Reading a nanobody interface on an AbrB/MazE/SpoVT family domain

The target is an AbrB/MazE/SpoVT family DNA-binding domain-containing protein from Staphylothermus, possibly just one domain of it. The binder is a 125-residue nanobody. All structures and binding effects here are computed rather than measured.

Target sequence: MTKNLLGPRDPEGYYIVKAPQSLASIIVKRYRKQIELIEIGDEIIIRTKSRRVALSIIKVLERNRI

Starting nanobody: QVQLVESGGGSVQAGGSLRLSCAASGSTSSIKLMGWFRQAPGKEREGVAALFTKSGRAYYANSVKGRFTVSLDNAKNTVYLQMNSLKPEDTALYYCAAFVFDDNGNTVVANLAYWGQGTQVTVSA

Folding the sequences together gives this model.
Amino acid sequence: MTKNLLGPRDPEGYYIVKAPQSLASIIVKRYRKQIELIEIGDEIIIRTKSRRVALSIIKVLERNRI
Amino acid sequence: QVQLVESGGGSVQAGGSLRLSCAASGSTSSIKLMGWFRQAPGKEREGVAALFTKSGRAYYANSVKGRFTVSLDNAKNTVYLQMNSLKPEDTALYYCAAFVFDDNGNTVVANLAYWGQGTQVTVSA
């Protein structure tokens, strides 16, 4: 099932999306003022209070999945 | 403004342990994420571990999972990195960072970071 992409908000009200570090520049360019992003190891941890933004990012991840 | 003071670096043999500390001072109430980054000579700086200050949720690079633990003492505004089972590959300059995000309703502002001066960790074979 490709539709279990978005978990519940964390205690601070943020949706969390994890992505490969290789997609960091694309995500930053498209969403820079709409997200909090940190690079940890090979991954980026993305946080946003916007459900729409979180779902949009997940679609980008799906389009760039191997 | 936020100032970060790191301590606890040094030299150890492989398999040893070190504990890094990072004390934050200044306008610390706005800090949402604190973490540790490292840079070895000739390599890019990489994130090692970070913790969201309110939830306590921590994230780790795969290379350090199970060996390193990040923790926060909210009363002291101090983040720690406990480093166990150290390997020569862990040799780097370790930086503390604190991240402040503008909380504008439904708008998230890009990362704003404060950095410490770095503390050297050297692991010999």

Numbering runs sequentially along each chain, without an antibody scheme. The starting nanobody lies against the target's strands and neighbouring loops. Its L33 (CDR1), F37 (framework) and F99 (CDR3) gather around target I38, while A50 (CDR2) and A61 (framework) rest on target I40. In CDR2, F52 meets target R47, Y59 meets target I45, and K54 and S55 reach the target's loop residues E12 and P11, respectively. F101 in CDR3 lies on target E36, and framework G47 forms a backbone hydrogen bond with target G41.

Each round makes substitutions in the baseline, the best nanobody so far, and is judged against it.

Problem 1. Would you keep or drop a variant with F52->D in CDR2 and F99->Y in CDR3?

Solution. Drop it; predicted binding suffers. The phenylalanines lay against target R47 and I38, respectively, and the variant cannot be placed reliably. Aspartate could pair with arginine but gives up a broad ring, while tyrosine brings a hydroxyl toward a nonpolar spot. Either could be responsible.

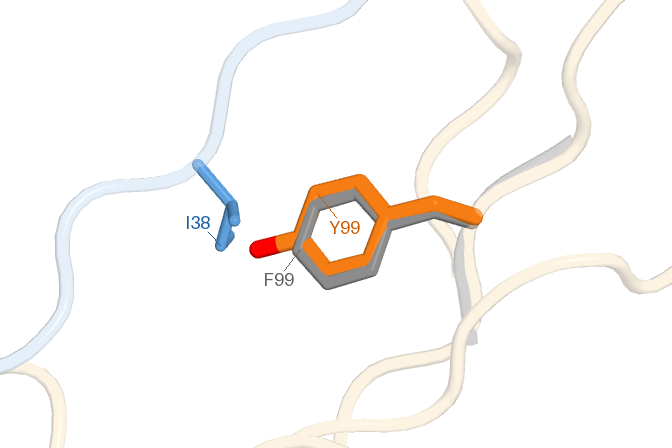
F99->Y near target I38, overlaid on the earlier pose, with the old side chain gray, the new one orange and target residues blue. Here and below, any dashes link polar atoms that lie close in one sampled model; a bond that most other predictions lack is treated as absent in the text.

Problem 2. How would binding shift if the binder took on L33->F in CDR1 and S55->D in CDR2?

Solution. It would likely weaken, so the baseline stays. L33 touched target I38 and S55 touched target P11; now the binding position is uncertain. Aspartate may be repelled by the target's nearby D10 and E12, though the bulkier ring at 33 could also matter.

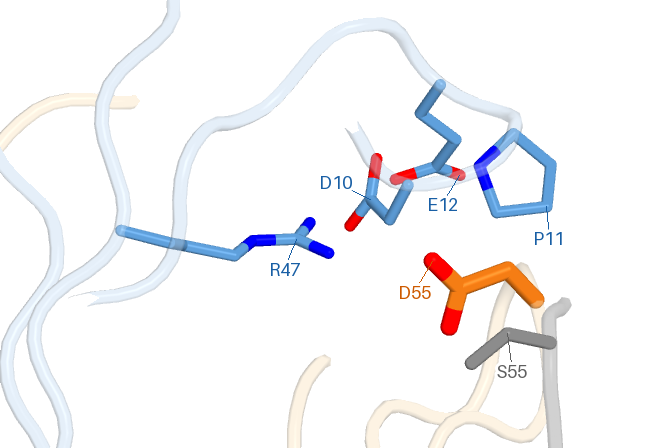
S55->D with target D10, P11, E12 and R47.

Problem 3. Do S55->T in CDR2 and N111->R in CDR3 leave affinity intact?

Solution. No, predicted affinity drops, and both are discarded. S55 sat against target P11, N111 had no consistent partner, and no dependable pose emerges for the variant. Threonine's extra methyl might crowd the loop, but its effect cannot be separated from the added arginine's.

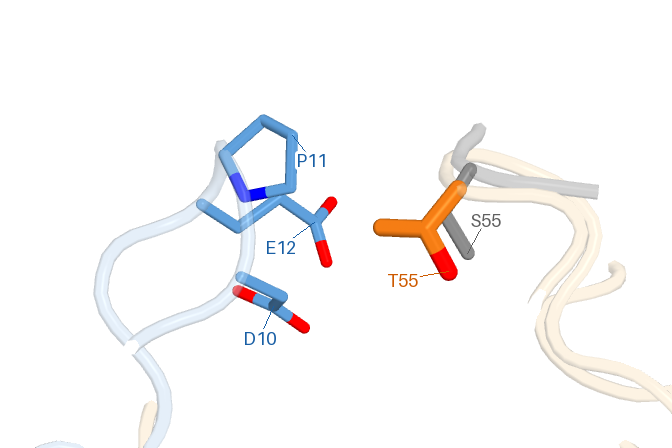
S55->T beside target D10, P11 and E12.

Problem 4. Predict the consequence of N111->S in CDR3 for target engagement.

Solution. Probably no change in engagement, and the baseline stands. Neither asparagine nor serine holds on to the target, so exchanging these small polar residues plausibly matters little. Elsewhere, binder Y59 picks up target K18 without a net benefit.

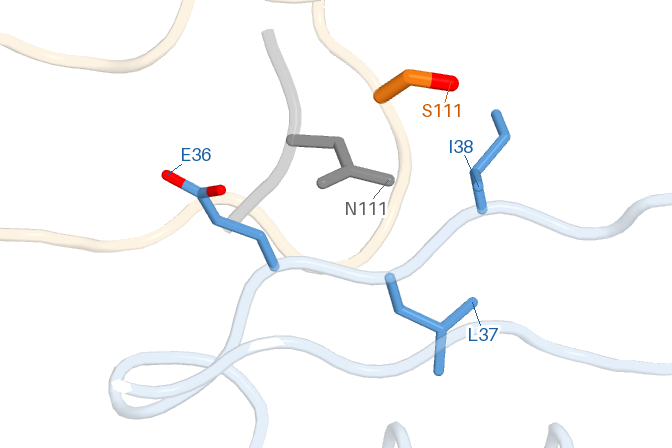
N111->S with target E36, L37 and I38.

Problem 5. Would you keep or drop a variant with L33->Y in CDR1 and V108->L in CDR3?

Solution. Either way; predicted binding hardly shifts, so the baseline is retained. Tyrosine preserves the contact with target I38 and hydrogen-bonds to the backbone of target L37. L108 settles on target E36, where valine only grazed R32, I35 and E36. Meanwhile, binder F52 gains target I38 and binder F99 loses it. The gains and losses may simply cancel.

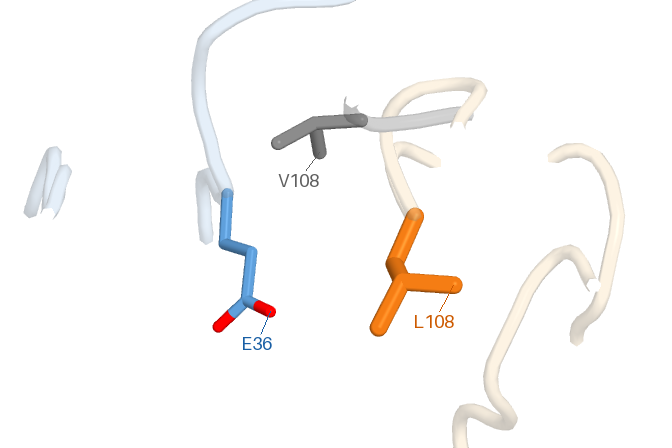
V108->L near target E36, with the old binder overlaid on the new pose.

Problem 6. How would binding shift if the binder took on V109->T in CDR3?

Solution. It would probably strengthen greatly, and this becomes the baseline. Valine had no regular target contact; threonine, similar in shape but bearing a hydroxyl, just brushes target L37. Binder Y59 also gains target K18, but that happened in round 4 without benefit. These contacts do not explain so large a gain. Perhaps a polar residue favors a more suitable CDR3 conformation.

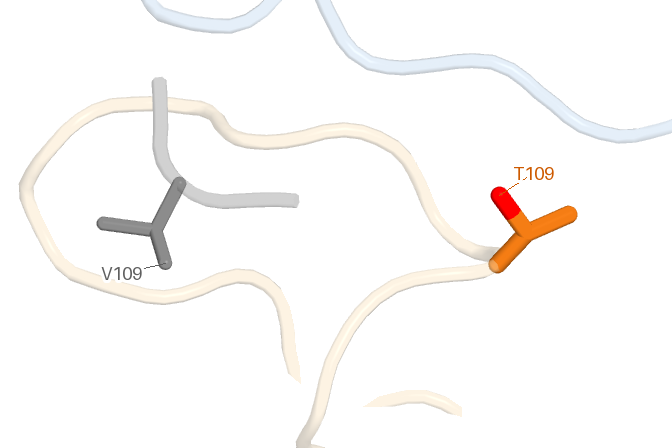
V109->T, with the old binder overlaid on the new pose and no target residue close enough to draw.

Problem 7. Does Y59->G in CDR2 leave affinity intact?

Solution. No, predicted affinity drops sharply, so tyrosine stays. Its ring lay across target K18 and I45, and with glycine the binder finds no convincing placement. This lone substitution suggests that covering the isoleucine and the lysine's hydrocarbon stem matters, although glycine may also loosen the backbone.

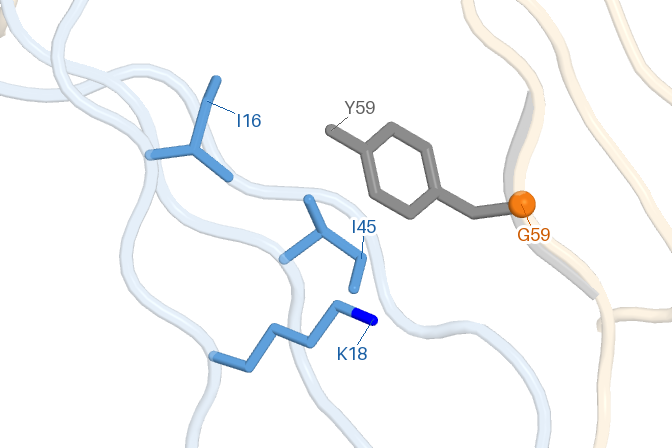
Y59->G overlaid on the earlier pose, with target I16, K18 and I45.

Problem 8. Predict the consequence of Y59->Q in CDR2 together with G105->F in CDR3.

Solution. Probably much weaker engagement; neither is kept. Y59 covered target K18 and I45, G105 skimmed target R32 through I35, and the variant's pose is unresolved. Glutamine lacks tyrosine's flat face, which fits round 7, but replacing a flexible glycine with a large ring could be costly too.

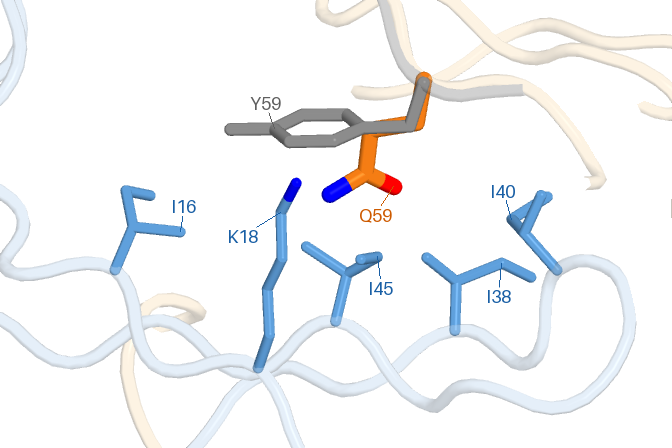
Y59->Q overlaid on the earlier pose, with target I16, K18, I38, I40 and I45.

Problem 9. Would you keep or drop the N104->D variant in CDR3?

Solution. Drop it; computed binding suffers. Both residues make only glancing contact with target K33. A negative charge near lysine looks attractive, but no salt bridge appears. The contacts leave the loss unexplained; burying a charge even partly without a firm partner is one possibility.

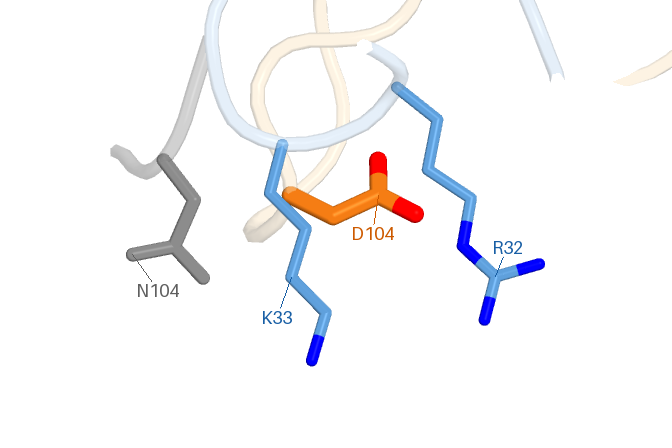
N104->D near target R32 and K33.

Problem 10. How would binding shift if the binder took on L33->E in CDR1 and R57->K in CDR2?

Solution. It would likely weaken greatly, leaving the baseline in place. L33 rested on target I38, R57 had no lasting contact, and the variant has no trustworthy pose. A carboxylate against isoleucine is the likelier problem, since the other exchange conserves charge, but neither is tested alone.

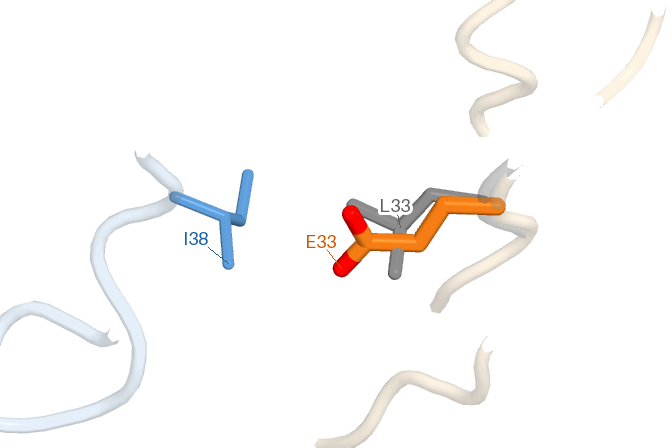
L33->E overlaid on the earlier pose beside target I38.

Problem 11. Does F52->G in CDR2 leave affinity intact?

Solution. No, modelled affinity falls steeply, and F52 is retained. The ring lay against target R47, and without it the binder's placement becomes uncertain. An aromatic face can pack along arginine and attract its positive charge, whereas glycine offers neither. This time the loss belongs to position 52 alone.

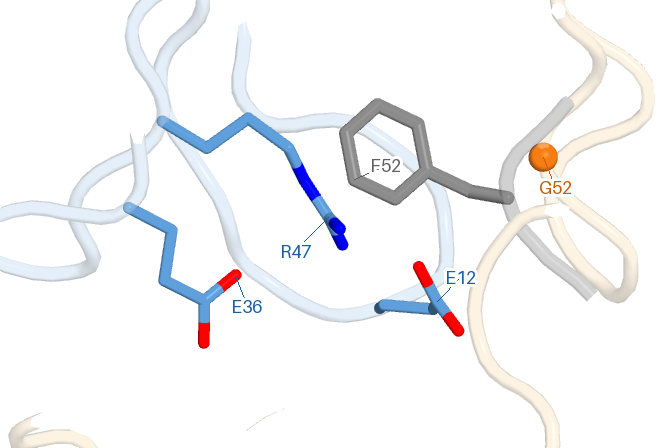
F52->G with target E12, E36 and R47.

Problem 12. Predict the consequence of F99->L and G105->P, both in CDR3.

Solution. Probably far weaker engagement, so both are set aside. F99 contacted target I38 and G105 lightly met target R32 through I35; no reliable complex is obtained afterward. Leucine offers less surface, and proline forbids many backbone shapes open to glycine. Either might disturb the loop.

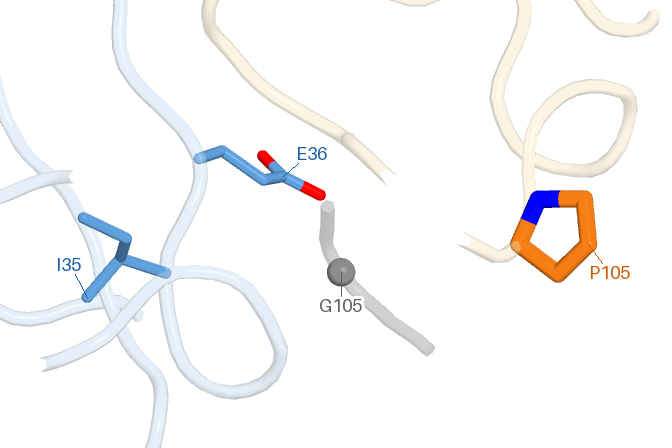
G105->P overlaid on the earlier pose near target I35 and E36.

Problem 13. Would you keep or drop a variant with V108->A and A113->G in CDR3?

Solution. Keep it; predicted binding improves, making it the baseline. V108 had no steady partner in the preceding baseline, whereas A108 forms a backbone-to-backbone hydrogen bond with target I35. Position 113 stays out of contact. Trimming these side chains may let the loop approach the target's backbone, though neither substitution can be credited alone.

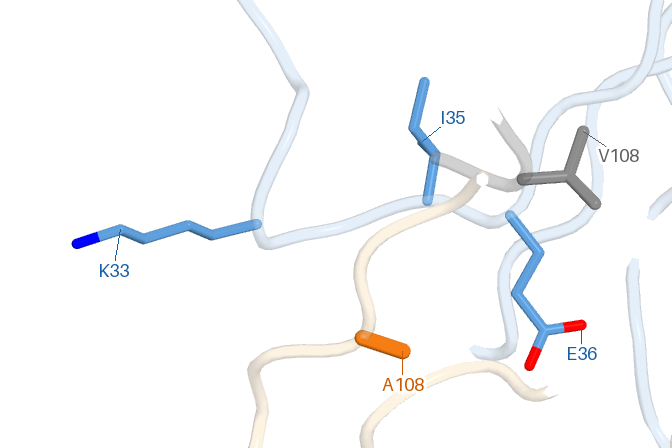
V108->A with target K33, I35 and E36, the old binder overlaid on the new pose.

Problem 14. How would binding shift if the binder took on F52->N and K54->G in CDR2?

Solution. It would likely weaken severely, and the baseline holds. The original side chains lay on target R47 and E12, respectively, and the variant cannot be positioned with confidence. Losing the ring echoes round 11, while losing lysine removes a positive charge beside an acidic loop. Both may contribute.

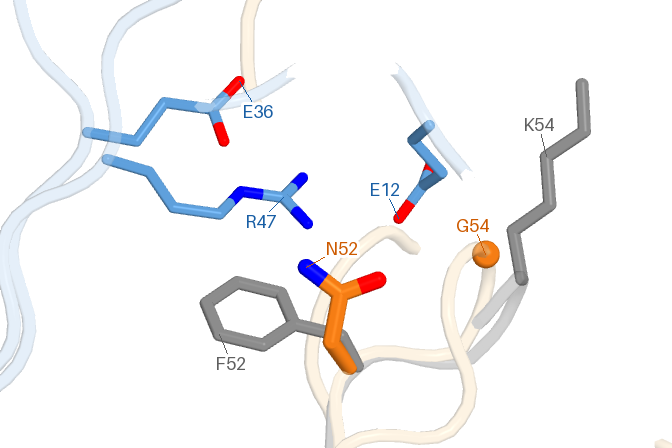
F52->N and K54->G overlaid on the earlier pose, with target E12, E36 and R47.

Problem 15. Do F52->Y in CDR2 and F99->W in CDR3 leave affinity intact?

Solution. No, predicted affinity drops heavily, and neither is adopted. Tyrosine still lies on target R47, but tryptophan loses phenylalanine's contact with target I38. The larger ring may fit poorly, although round 5 lost that contact without a net penalty, and the new hydroxyl at 52 remains a suspect.

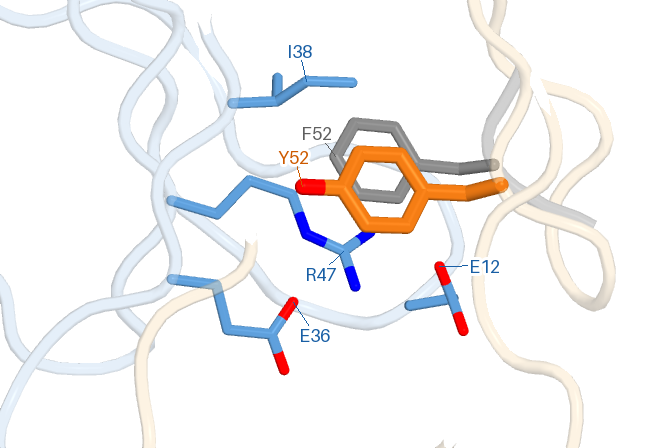
F52->Y among target E12, E36, I38 and R47.

Problem 16. Predict the consequence of S55->R in CDR2.

Solution. Probably much weaker engagement, so serine remains. It sat against target P11, which arginine hardly reaches. Positive charge might seem suited to the flanking D10 and E12, yet no salt bridge forms. Together with the less conclusive rounds 2 and 3, this suggests that a small side chain fits best.

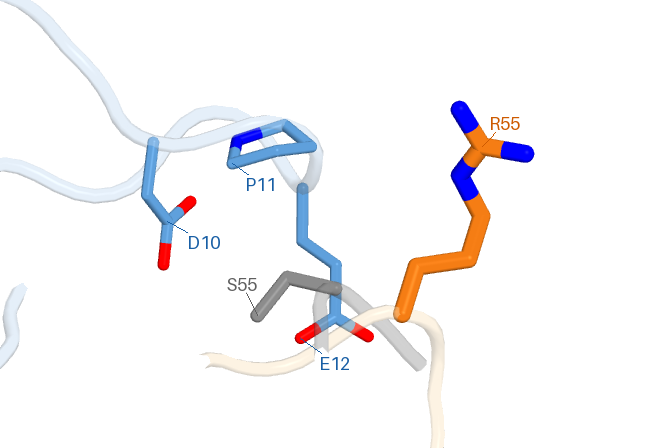
S55->R beside target D10, P11 and E12.

Problem 17. Would you keep or drop the Y59->A variant in CDR2?

Solution. Drop it; predicted binding suffers badly. In this baseline, tyrosine spans target I16, K18 and I45, and alanine leaves the pose undetermined. Because alanine lacks glycine's unusual flexibility, the missing side chain now looks like the better explanation for round 7 as well.

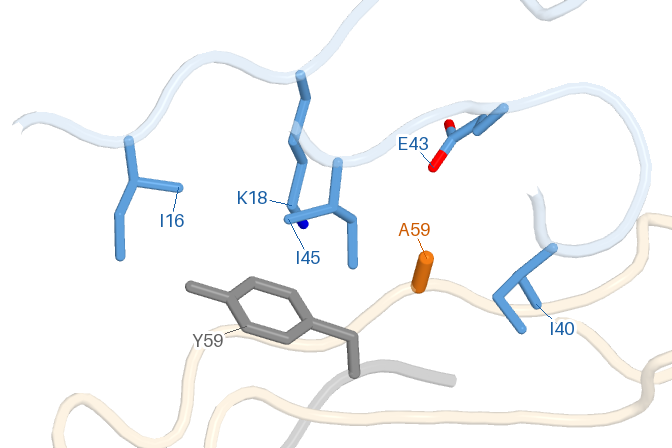
Y59->A with target I16, K18, I40, E43 and I45.

Problem 18. How would binding shift if the binder took on L112->D in CDR3?

Solution. It would probably strengthen, and the variant becomes the baseline. Neither leucine nor aspartate keeps contact with the target, so direct interactions offer no explanation. Exchanging a greasy side chain for a charged one may favor a useful loop shape.

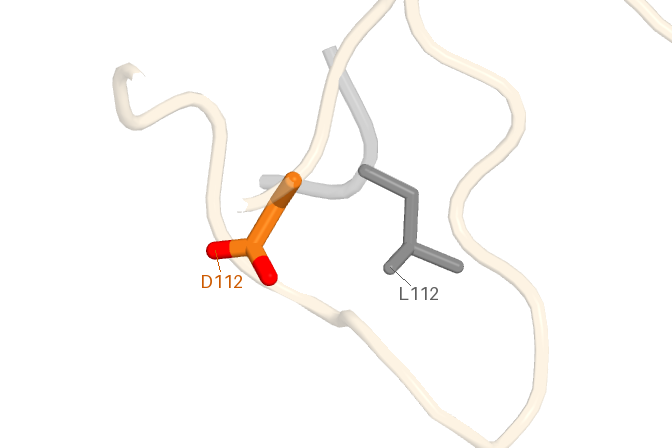
L112->D, with no target residue close enough to draw.

Problem 19. Do F52->L in CDR2 and F101->N in CDR3 leave affinity intact?

Solution. No, predicted affinity falls far, and both are rejected. Leucine still meets target R47, but asparagine loses the ring's contact with target E36. Elsewhere, binder S55 leaves target P11, binder T107 leaves target V28, and binder Y59 trades target K18 for I38. Binder K65 also nears target K18, bringing like charges together. Removing both rings apparently shifts the interface, with neither singled out.

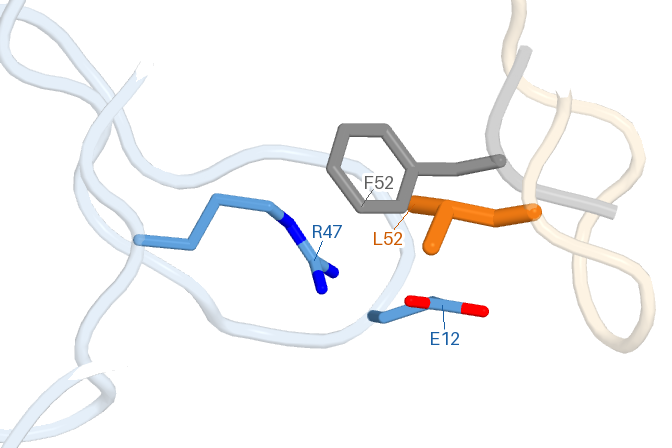
F52->L with target E12 and R47.

The best design overall comes from round 18 and carries V108->A, V109->T, L112->D and A113->G. Its predicted binding is far better than the start's, with moderate confidence in the interface.

Final nanobody: QVQLVESGGGSVQAGGSLRLSCAASGSTSSIKLMGWFRQAPGKEREGVAALFTKSGRAYYANSVKGRFTVSLDNAKNTVYLQMNSLKPEDTALYYCAAFVFDDNGNTATANDGYWGQGTQVTVSA

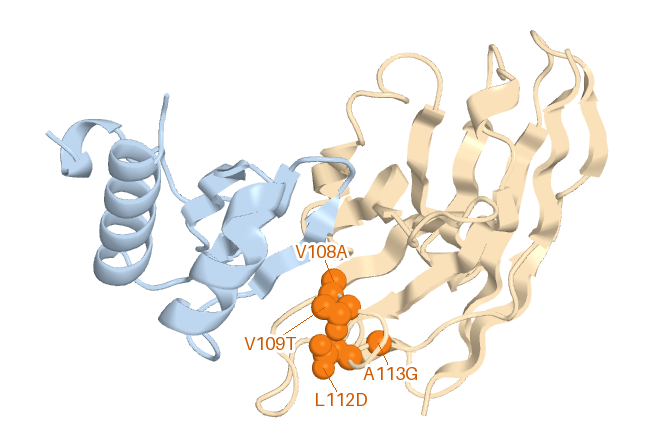
The final complex, with the target pale blue, the binder pale orange and side chains that differ from the start as orange spheres.

In this model, binder N106 and A108 form backbone hydrogen bonds with target L37, so A108 has changed partners since round 13. Binder T107 rests on target V28 and L37, and binder K32 makes a salt bridge with target E36. Binder L33, F37 and A108 cover target I38, and F99 is no longer among the steady contacts.

For this target, the predictions favor phenylalanine at binder 52 against target R47, tyrosine at 59 across target K18 and I45, and a small serine at 55 against target P11. Single substitutions support each of these. Paired substitutions argue more tentatively for an uncharged, largely nonpolar residue at 33, lysine at 54 beside target E12, phenylalanine at 99 and 101, and glycine at 105.

All the retained changes lie in CDR3, where the predictions favor small or polar replacements at 108, 109, 112 and 113, possibly helping the loop lie along the target's strand. They disfavor stripping the CDR2 rings, placing charge against target I38, and adding a charge at 55 or 104 merely because an opposite one lies nearby.